Substitutions in a minibinder against a YceI-like protein

The target is a lipid/polyisoprenoid-binding YceI-like domain-containing protein from Actinomycetes.

Target sequence: MTNATVQPPAVGTYLIDPSTSTIRFTTRHMFGAQAVKGTFDLRSGEILVADPLTASQVAASASADSFATGNPKRDKHVKSADFLQAEAHPEISFRSSELIRDDASWRLRGTITARGNTAPIELTIIEATTDPTGLALRATGKVDRYAHGITKGKGMAARYLTLDISAHANRV

Starting binder sequence: MSSSESSESRRERRREILLEFAASEFEEFMEILRRLMSSGRSSRRIAALLRGMALFLAYVRRVLRS

All structures, and all judgments of whether a substitution strengthens, weakens or preserves binding, are computed rather than measured.

The starting binder, which serves as the first working design, is changed by Ser24Gln. What follows is a predicted impairment of binding. Ser24, in the binder's first helix, hydrogen-bonds to target Asn71 and rests against target Lys73. With glutamine there, the complex cannot be modelled with confidence. Glutamine can also form hydrogen bonds, but it is much longer, which suggests that this closely fitted site lacks room for it.

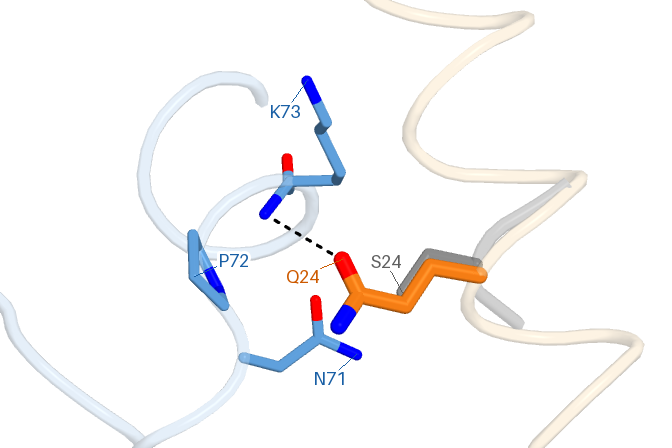
Ser24Gln near target Asn71, Pro72 and Lys73, with the old side chain in gray, the new one in orange and target residues in blue. Throughout, dashed lines are the polar contacts of just the one model drawn; a bond that most other predictions lack is treated as absent in the text.

For this binder, Glu20Phe + Glu28Tyr is predicted to hinder binding. Both glutamates lie in the first helix. Glu20 forms a salt bridge with target Lys73, while Glu28 forms one with target Arg74 and hydrogen-bonds to target Gln34 and Asn71. The variant has no reliable placement on the target. Exchanging two acids for bulky rings may suit this positively charged patch poorly, although either substitution could be responsible.

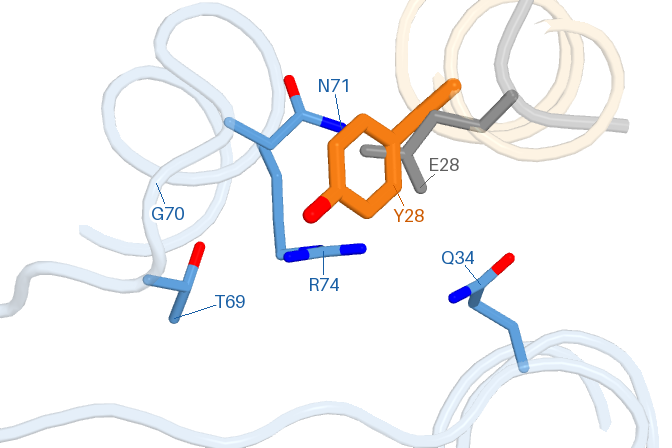
Glu28Tyr with target Gln34, Asn71 and Arg74 among the surrounding residues.

In the modelled complex, Glu28Ile is an affinity-neutral change. Isoleucine gives up the glutamate's salt bridge and hydrogen bonds and only grazes target Gln34, Asn71 and Arg74. Elsewhere, binder Leu18 comes to pack against target His77. The polar contacts of Glu28 thus appear dispensable, perhaps because the new packing offsets their loss. The substitution is not retained.

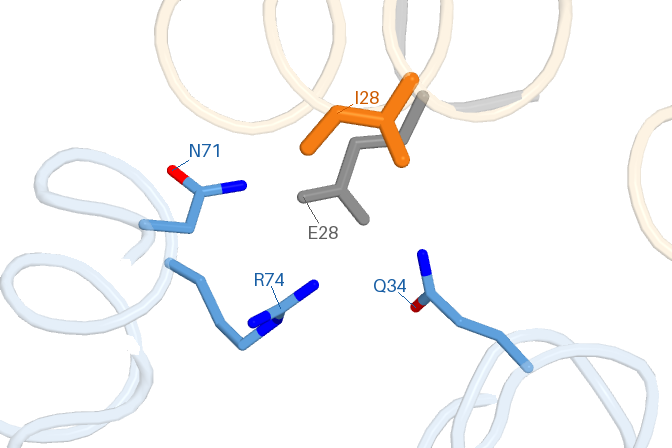
Glu28Ile beside target Gln34, Asn71 and Arg74.

With Leu18Thr + Tyr59Gln, the expected result is weaker binding. In the working design, Leu18 makes only slight contact with target His77, whereas Tyr59, in the second helix, lies against target Phe31, Gly153 and Met156. The variant yields no trustworthy model of the complex. Losing an aromatic ring from a largely nonpolar site is a plausible cause, but threonine also favors a helix less than leucine does, and the effects cannot be separated.

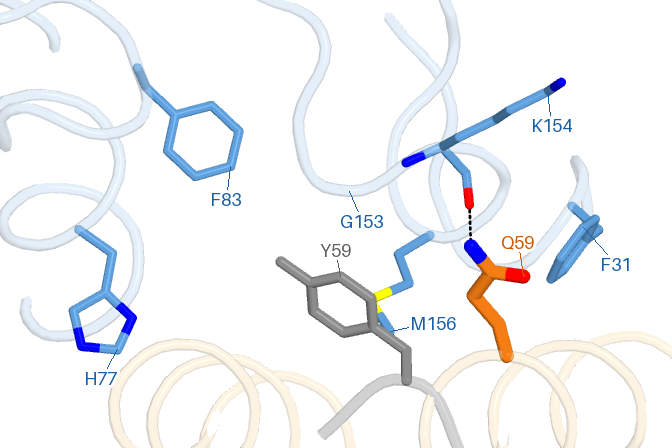
Tyr59Gln amid target residues including Phe31, Gly153 and Met156.

Ser24Asp is predicted to hinder binding. Aspartate might in principle pair with target Lys73 and accept a hydrogen bond from target Asn71, yet the well-defined arrangement seen with serine gives way to an uncertain one. Taken with the glutamine variant, this suggests that the site needs the small size of serine or its particular hydroxyl geometry.

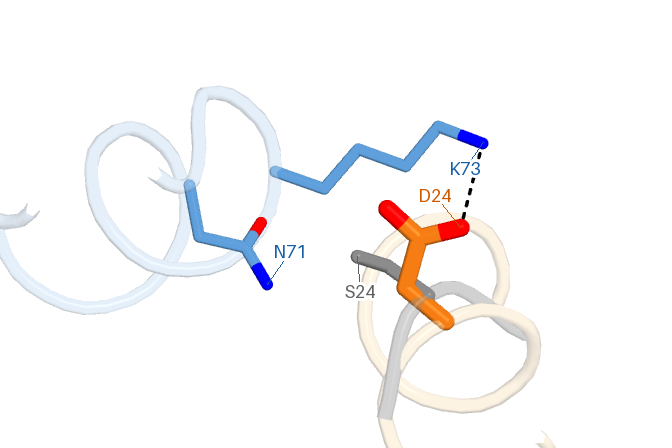
Ser24Asp next to target Asn71 and Lys73.

The Glu25Ala + Leu55Ile variant lowers the computed affinity. Glu25, in the first helix, hydrogen-bonds to target Gln34 and Asn71 and forms a salt bridge with target Arg74, none of which an alanine side chain can do. Leu55, in the second helix, packs against target Phe31. No convincing bound position emerges, and with both helices altered, this variant alone cannot show which change matters.

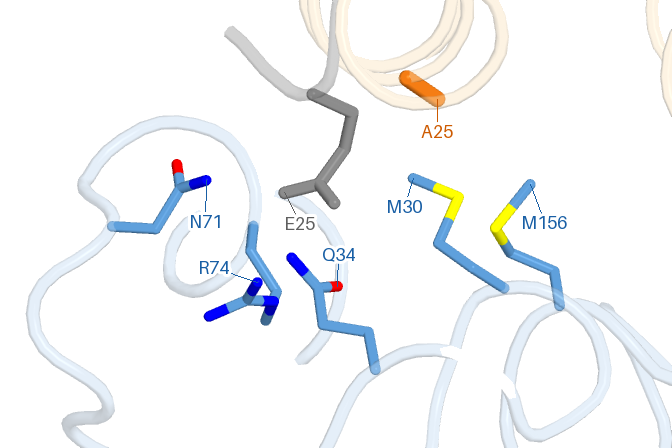
Glu25Ala with target Met30, Gln34, Asn71, Arg74 and Met156.

When the binder is changed by Leu55Ile alone, the prediction is impaired binding. Leucine's contact with target Phe31 is exchanged for a complex too uncertain to interpret. Isoleucine is equal in size and similarly hydrophobic, but it branches next to the backbone, which may spoil the fit against the ring or strain the helix. Because this substitution is harmful by itself, the preceding variant says little about Glu25.

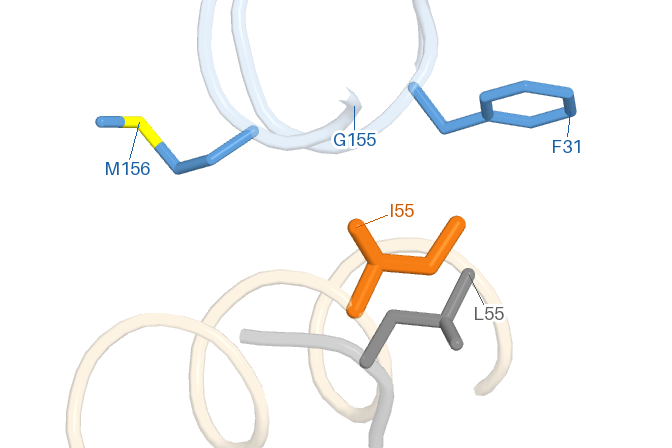
Leu55Ile near target Phe31, Gly155 and Met156.

For this binder, Leu49Tyr is computed to be binding-neutral. Leu49, in the second helix, scarcely reaches target Ala33. Tyrosine packs against that residue and hydrogen-bonds to its backbone, but binder Glu25 loses its hydrogen bond to target Gln34. The gain and the loss may cancel, and the working design keeps its leucine.

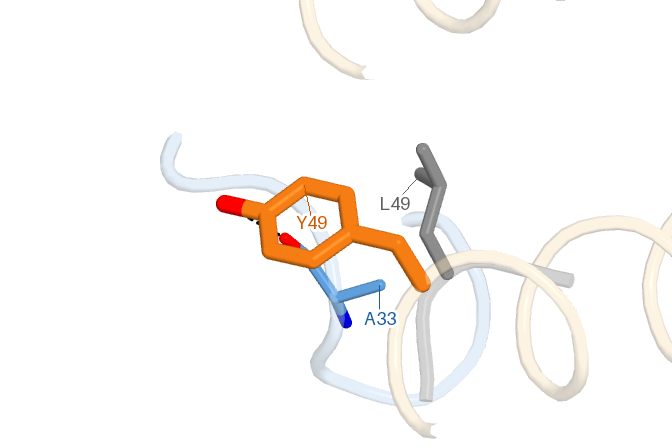
Leu49Tyr beside target Ala33.

Ser24Glu + Leu55Ile is an affinity-reducing change in the model. It replaces both the serine that meets target Asn71 and Lys73 and the leucine that meets target Phe31, and the binder's position becomes uncertain. A poor fit of glutamate would agree with the other substitutions of Ser24, but Leu55Ile could account for the result unaided.

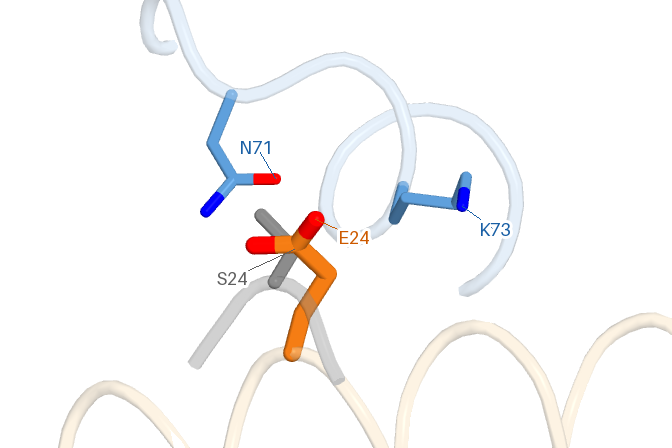
Ser24Glu next to target Asn71 and Lys73.

The binder is next changed by Arg14His + Glu28Lys, and binding is predicted to suffer. Arg14, early in the first helix, packs against target Asp82 and forms a salt bridge with it, despite lying close to the like charge of target Lys152. Histidine is shorter and mostly uncharged, while lysine at position 28 puts a positive charge where glutamate paired with target Arg74. The variant cannot be confidently placed. Either the loss of a charge pair or the added repulsion could explain this.

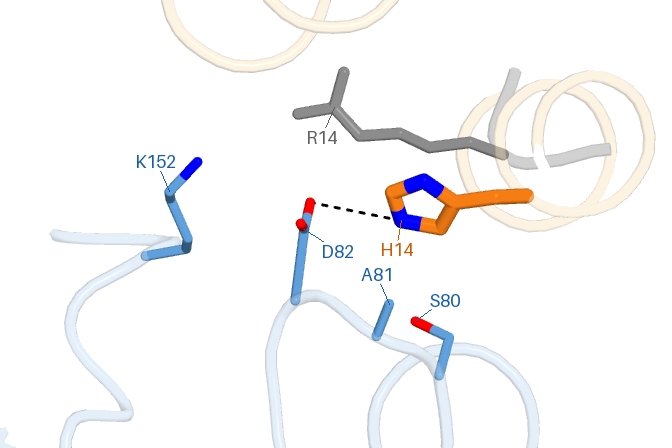
Arg14His with target Ser80, Ala81, Asp82 and Lys152.

Tyr59Trp is predicted to help binding. Tryptophan touches the same target residues as tyrosine, namely Phe31, Gly153 and Met156. Its larger ring system probably covers this nonpolar surface more fully, an interpretation consistent with the decline of the variant carrying Gln59. Trp59 becomes part of the working design.

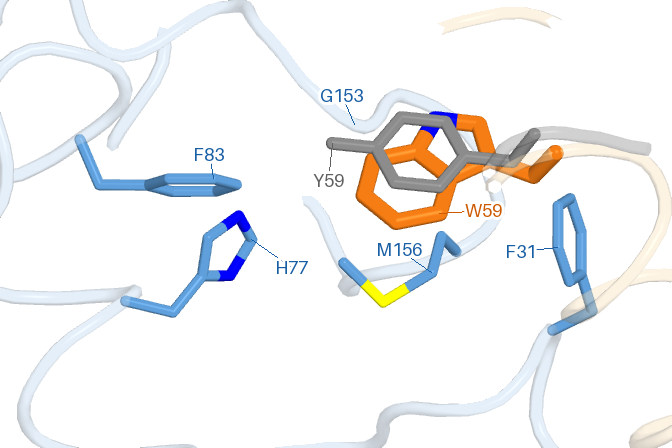
Tyr59Trp among target Phe31, His77, Phe83, Gly153 and Met156.

On this background, Phe21Tyr strongly enhances the computed affinity. Phe21, in the first helix, packs against target Lys73, Arg74, His77 and Met156. Tyrosine keeps the contacts with the target's helical residues but not with Met156. Binder Trp59 now also reaches target His77, while binder Glu28 loses its hydrogen bond to target Asn71 and binder Phe29 loses contact with target Met30. The hydroxyl may suit these partly polar surroundings, but no new hydrogen bond is identified, and the contacts do not explain so large a gain. Tyr21 is carried forward.

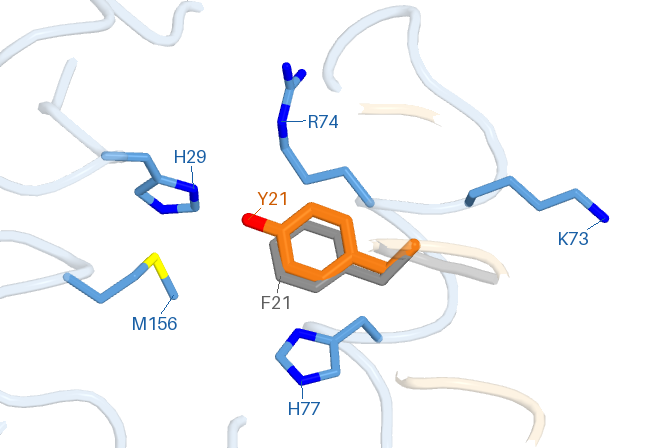
Phe21Tyr with target His29, Lys73, Arg74, His77 and Met156.

The change Tyr21Phe + Gly52Val brings a large predicted impairment. Valine, in the second helix, packs against target Met30 and Ala33, which glycine hardly reaches, but the binder shifts on the target. Phe21 now lies against target His29, His77 and Met156, away from Lys73 and Arg74, and binder Glu25 moves to target His29 and Met156. Binder Arg14, Ile17 and Glu20 lose their packing against target Asp82, Lys76 and Lys73, respectively. Undoing the favorable tyrosine probably accounts for much of the decline, and the bulk of valine may also displace the binder. The variant is set aside.

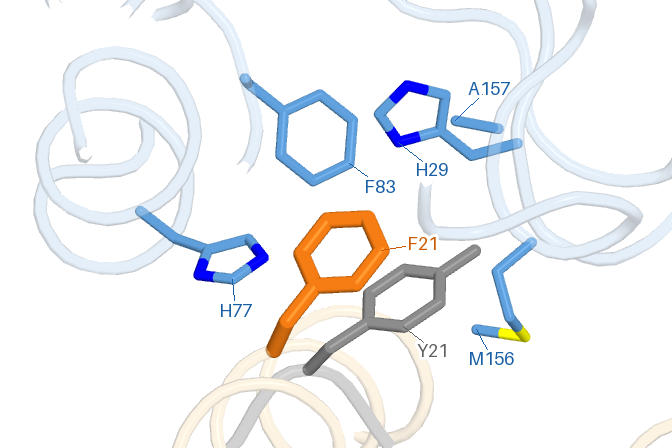
Tyr21Phe near target His29, His77, Phe83, Met156 and Ala157, with the previous binder laid onto the new pose.

Ser2Glu is expected to leave binding about the same. Position 2 lies in the loop at the binder's amino terminus, where neither serine nor glutamate makes steady contact with the target. The added charge presumably has no partner to attract or repel, and it is not adopted.

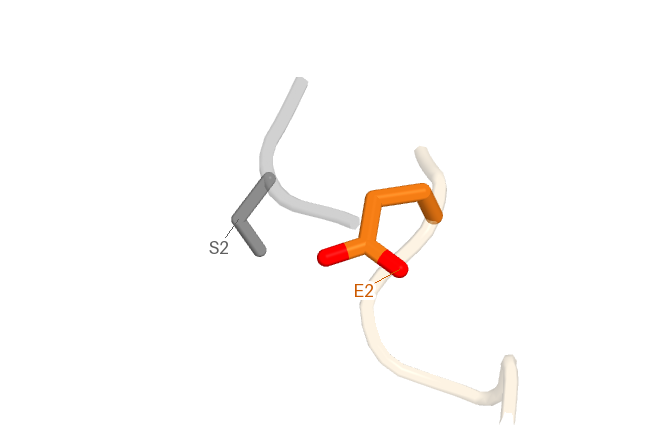
Ser2Glu, with the previous binder laid onto the new pose and no target residue close enough to be drawn.

In the modelled complex, Ile17Gln sharply reduces affinity. Ile17, in the first helix, packs against target Lys76 and His77, whereas glutamine makes no lasting contact. Binder Arg14 also loses its packing on target Asp82, binder Glu20 and Tyr21 lose theirs on target Lys73, and binder Glu25 turns to target His29 and Met156. Although Lys76 and His77 are polar, the lysine's carbon chain and the histidine's ring offer surfaces for a hydrophobic partner. Ile17 appears to use them to hold this stretch of helix in place, and it stays in the working design.

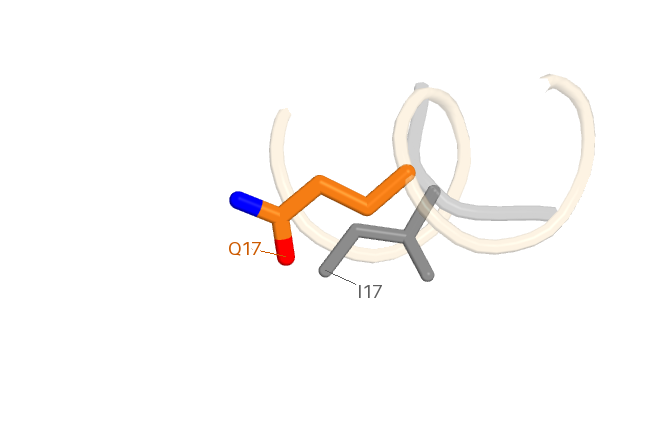
Ile17Gln, with the previous binder laid onto the new pose and no target residue near enough to appear.

The binder is changed by Ile32Lys + Val63Glu. What follows is a predicted enhancement of binding. Neither Ile32, in the first helix, nor Val63, in the second, contacts the target steadily. Lys32 only brushes target Ala33, and Glu63 sits near the like charge of target Asp82. Binder Glu28 regains its hydrogen bond to target Asn71, while binder Trp59 loses contact with target His77. These changes do not clearly explain the gain, and neither substitution can be credited alone. Both are retained.

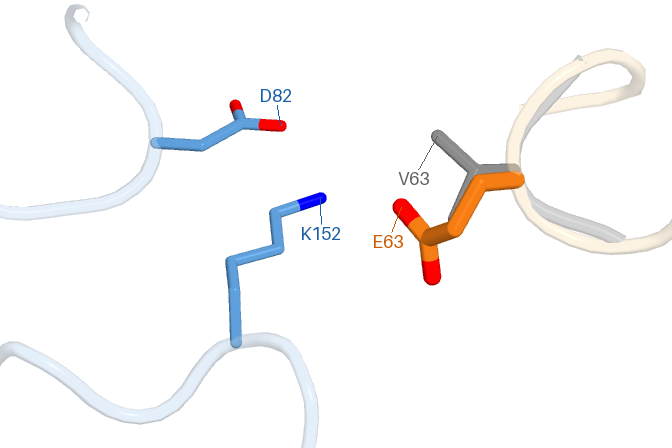
Val63Glu near target Asp82 and Lys152.

The best design overall therefore carries Phe21Tyr + Ile32Lys + Tyr59Trp + Val63Glu. It is predicted to bind far better than the starting binder, and its interface is modelled with confidence.

Final binder sequence: MSSSESSESRRERRREILLEYAASEFEEFMEKLRRLMSSGRSSRRIAALLRGMALFLAWVRRELRS

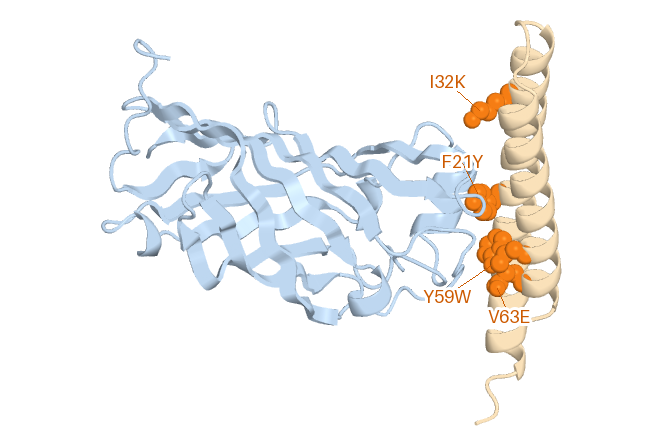
The whole final complex, with the target in pale blue, the binder in pale orange and the side chains that differ from the start as orange spheres.

Against this target, the predictions favor a first helix that lies along the target's helical Lys73, Arg74, Lys76 and His77. Binder position 17 calls for a hydrophobic side chain such as isoleucine, position 21 for tyrosine over phenylalanine, and position 24 for a small serine that bonds to target Asn71. Around these, binder Arg14 pairs with target Asp82, Glu20 with target Lys73, and Glu25 and Glu28 with target Arg74. The individual worth of these salt bridges is less certain, and that of Glu28 can be given up at little predicted cost.

On the second helix, the predictions favor nonpolar cover for the target's loops: binder Met53 and Phe56 against target Met30, leucine at position 55 against target Phe31, and tryptophan at position 59 against target Phe31, Gly153 and Met156. Lys32 and Glu63 are favored as a pair at the margins. The changes to avoid are larger side chains at position 24, glutamine at 17 and isoleucine at 55, along with combinations that remove the ring at 59, disrupt several charge pairs at once, or join Phe21 with Val52.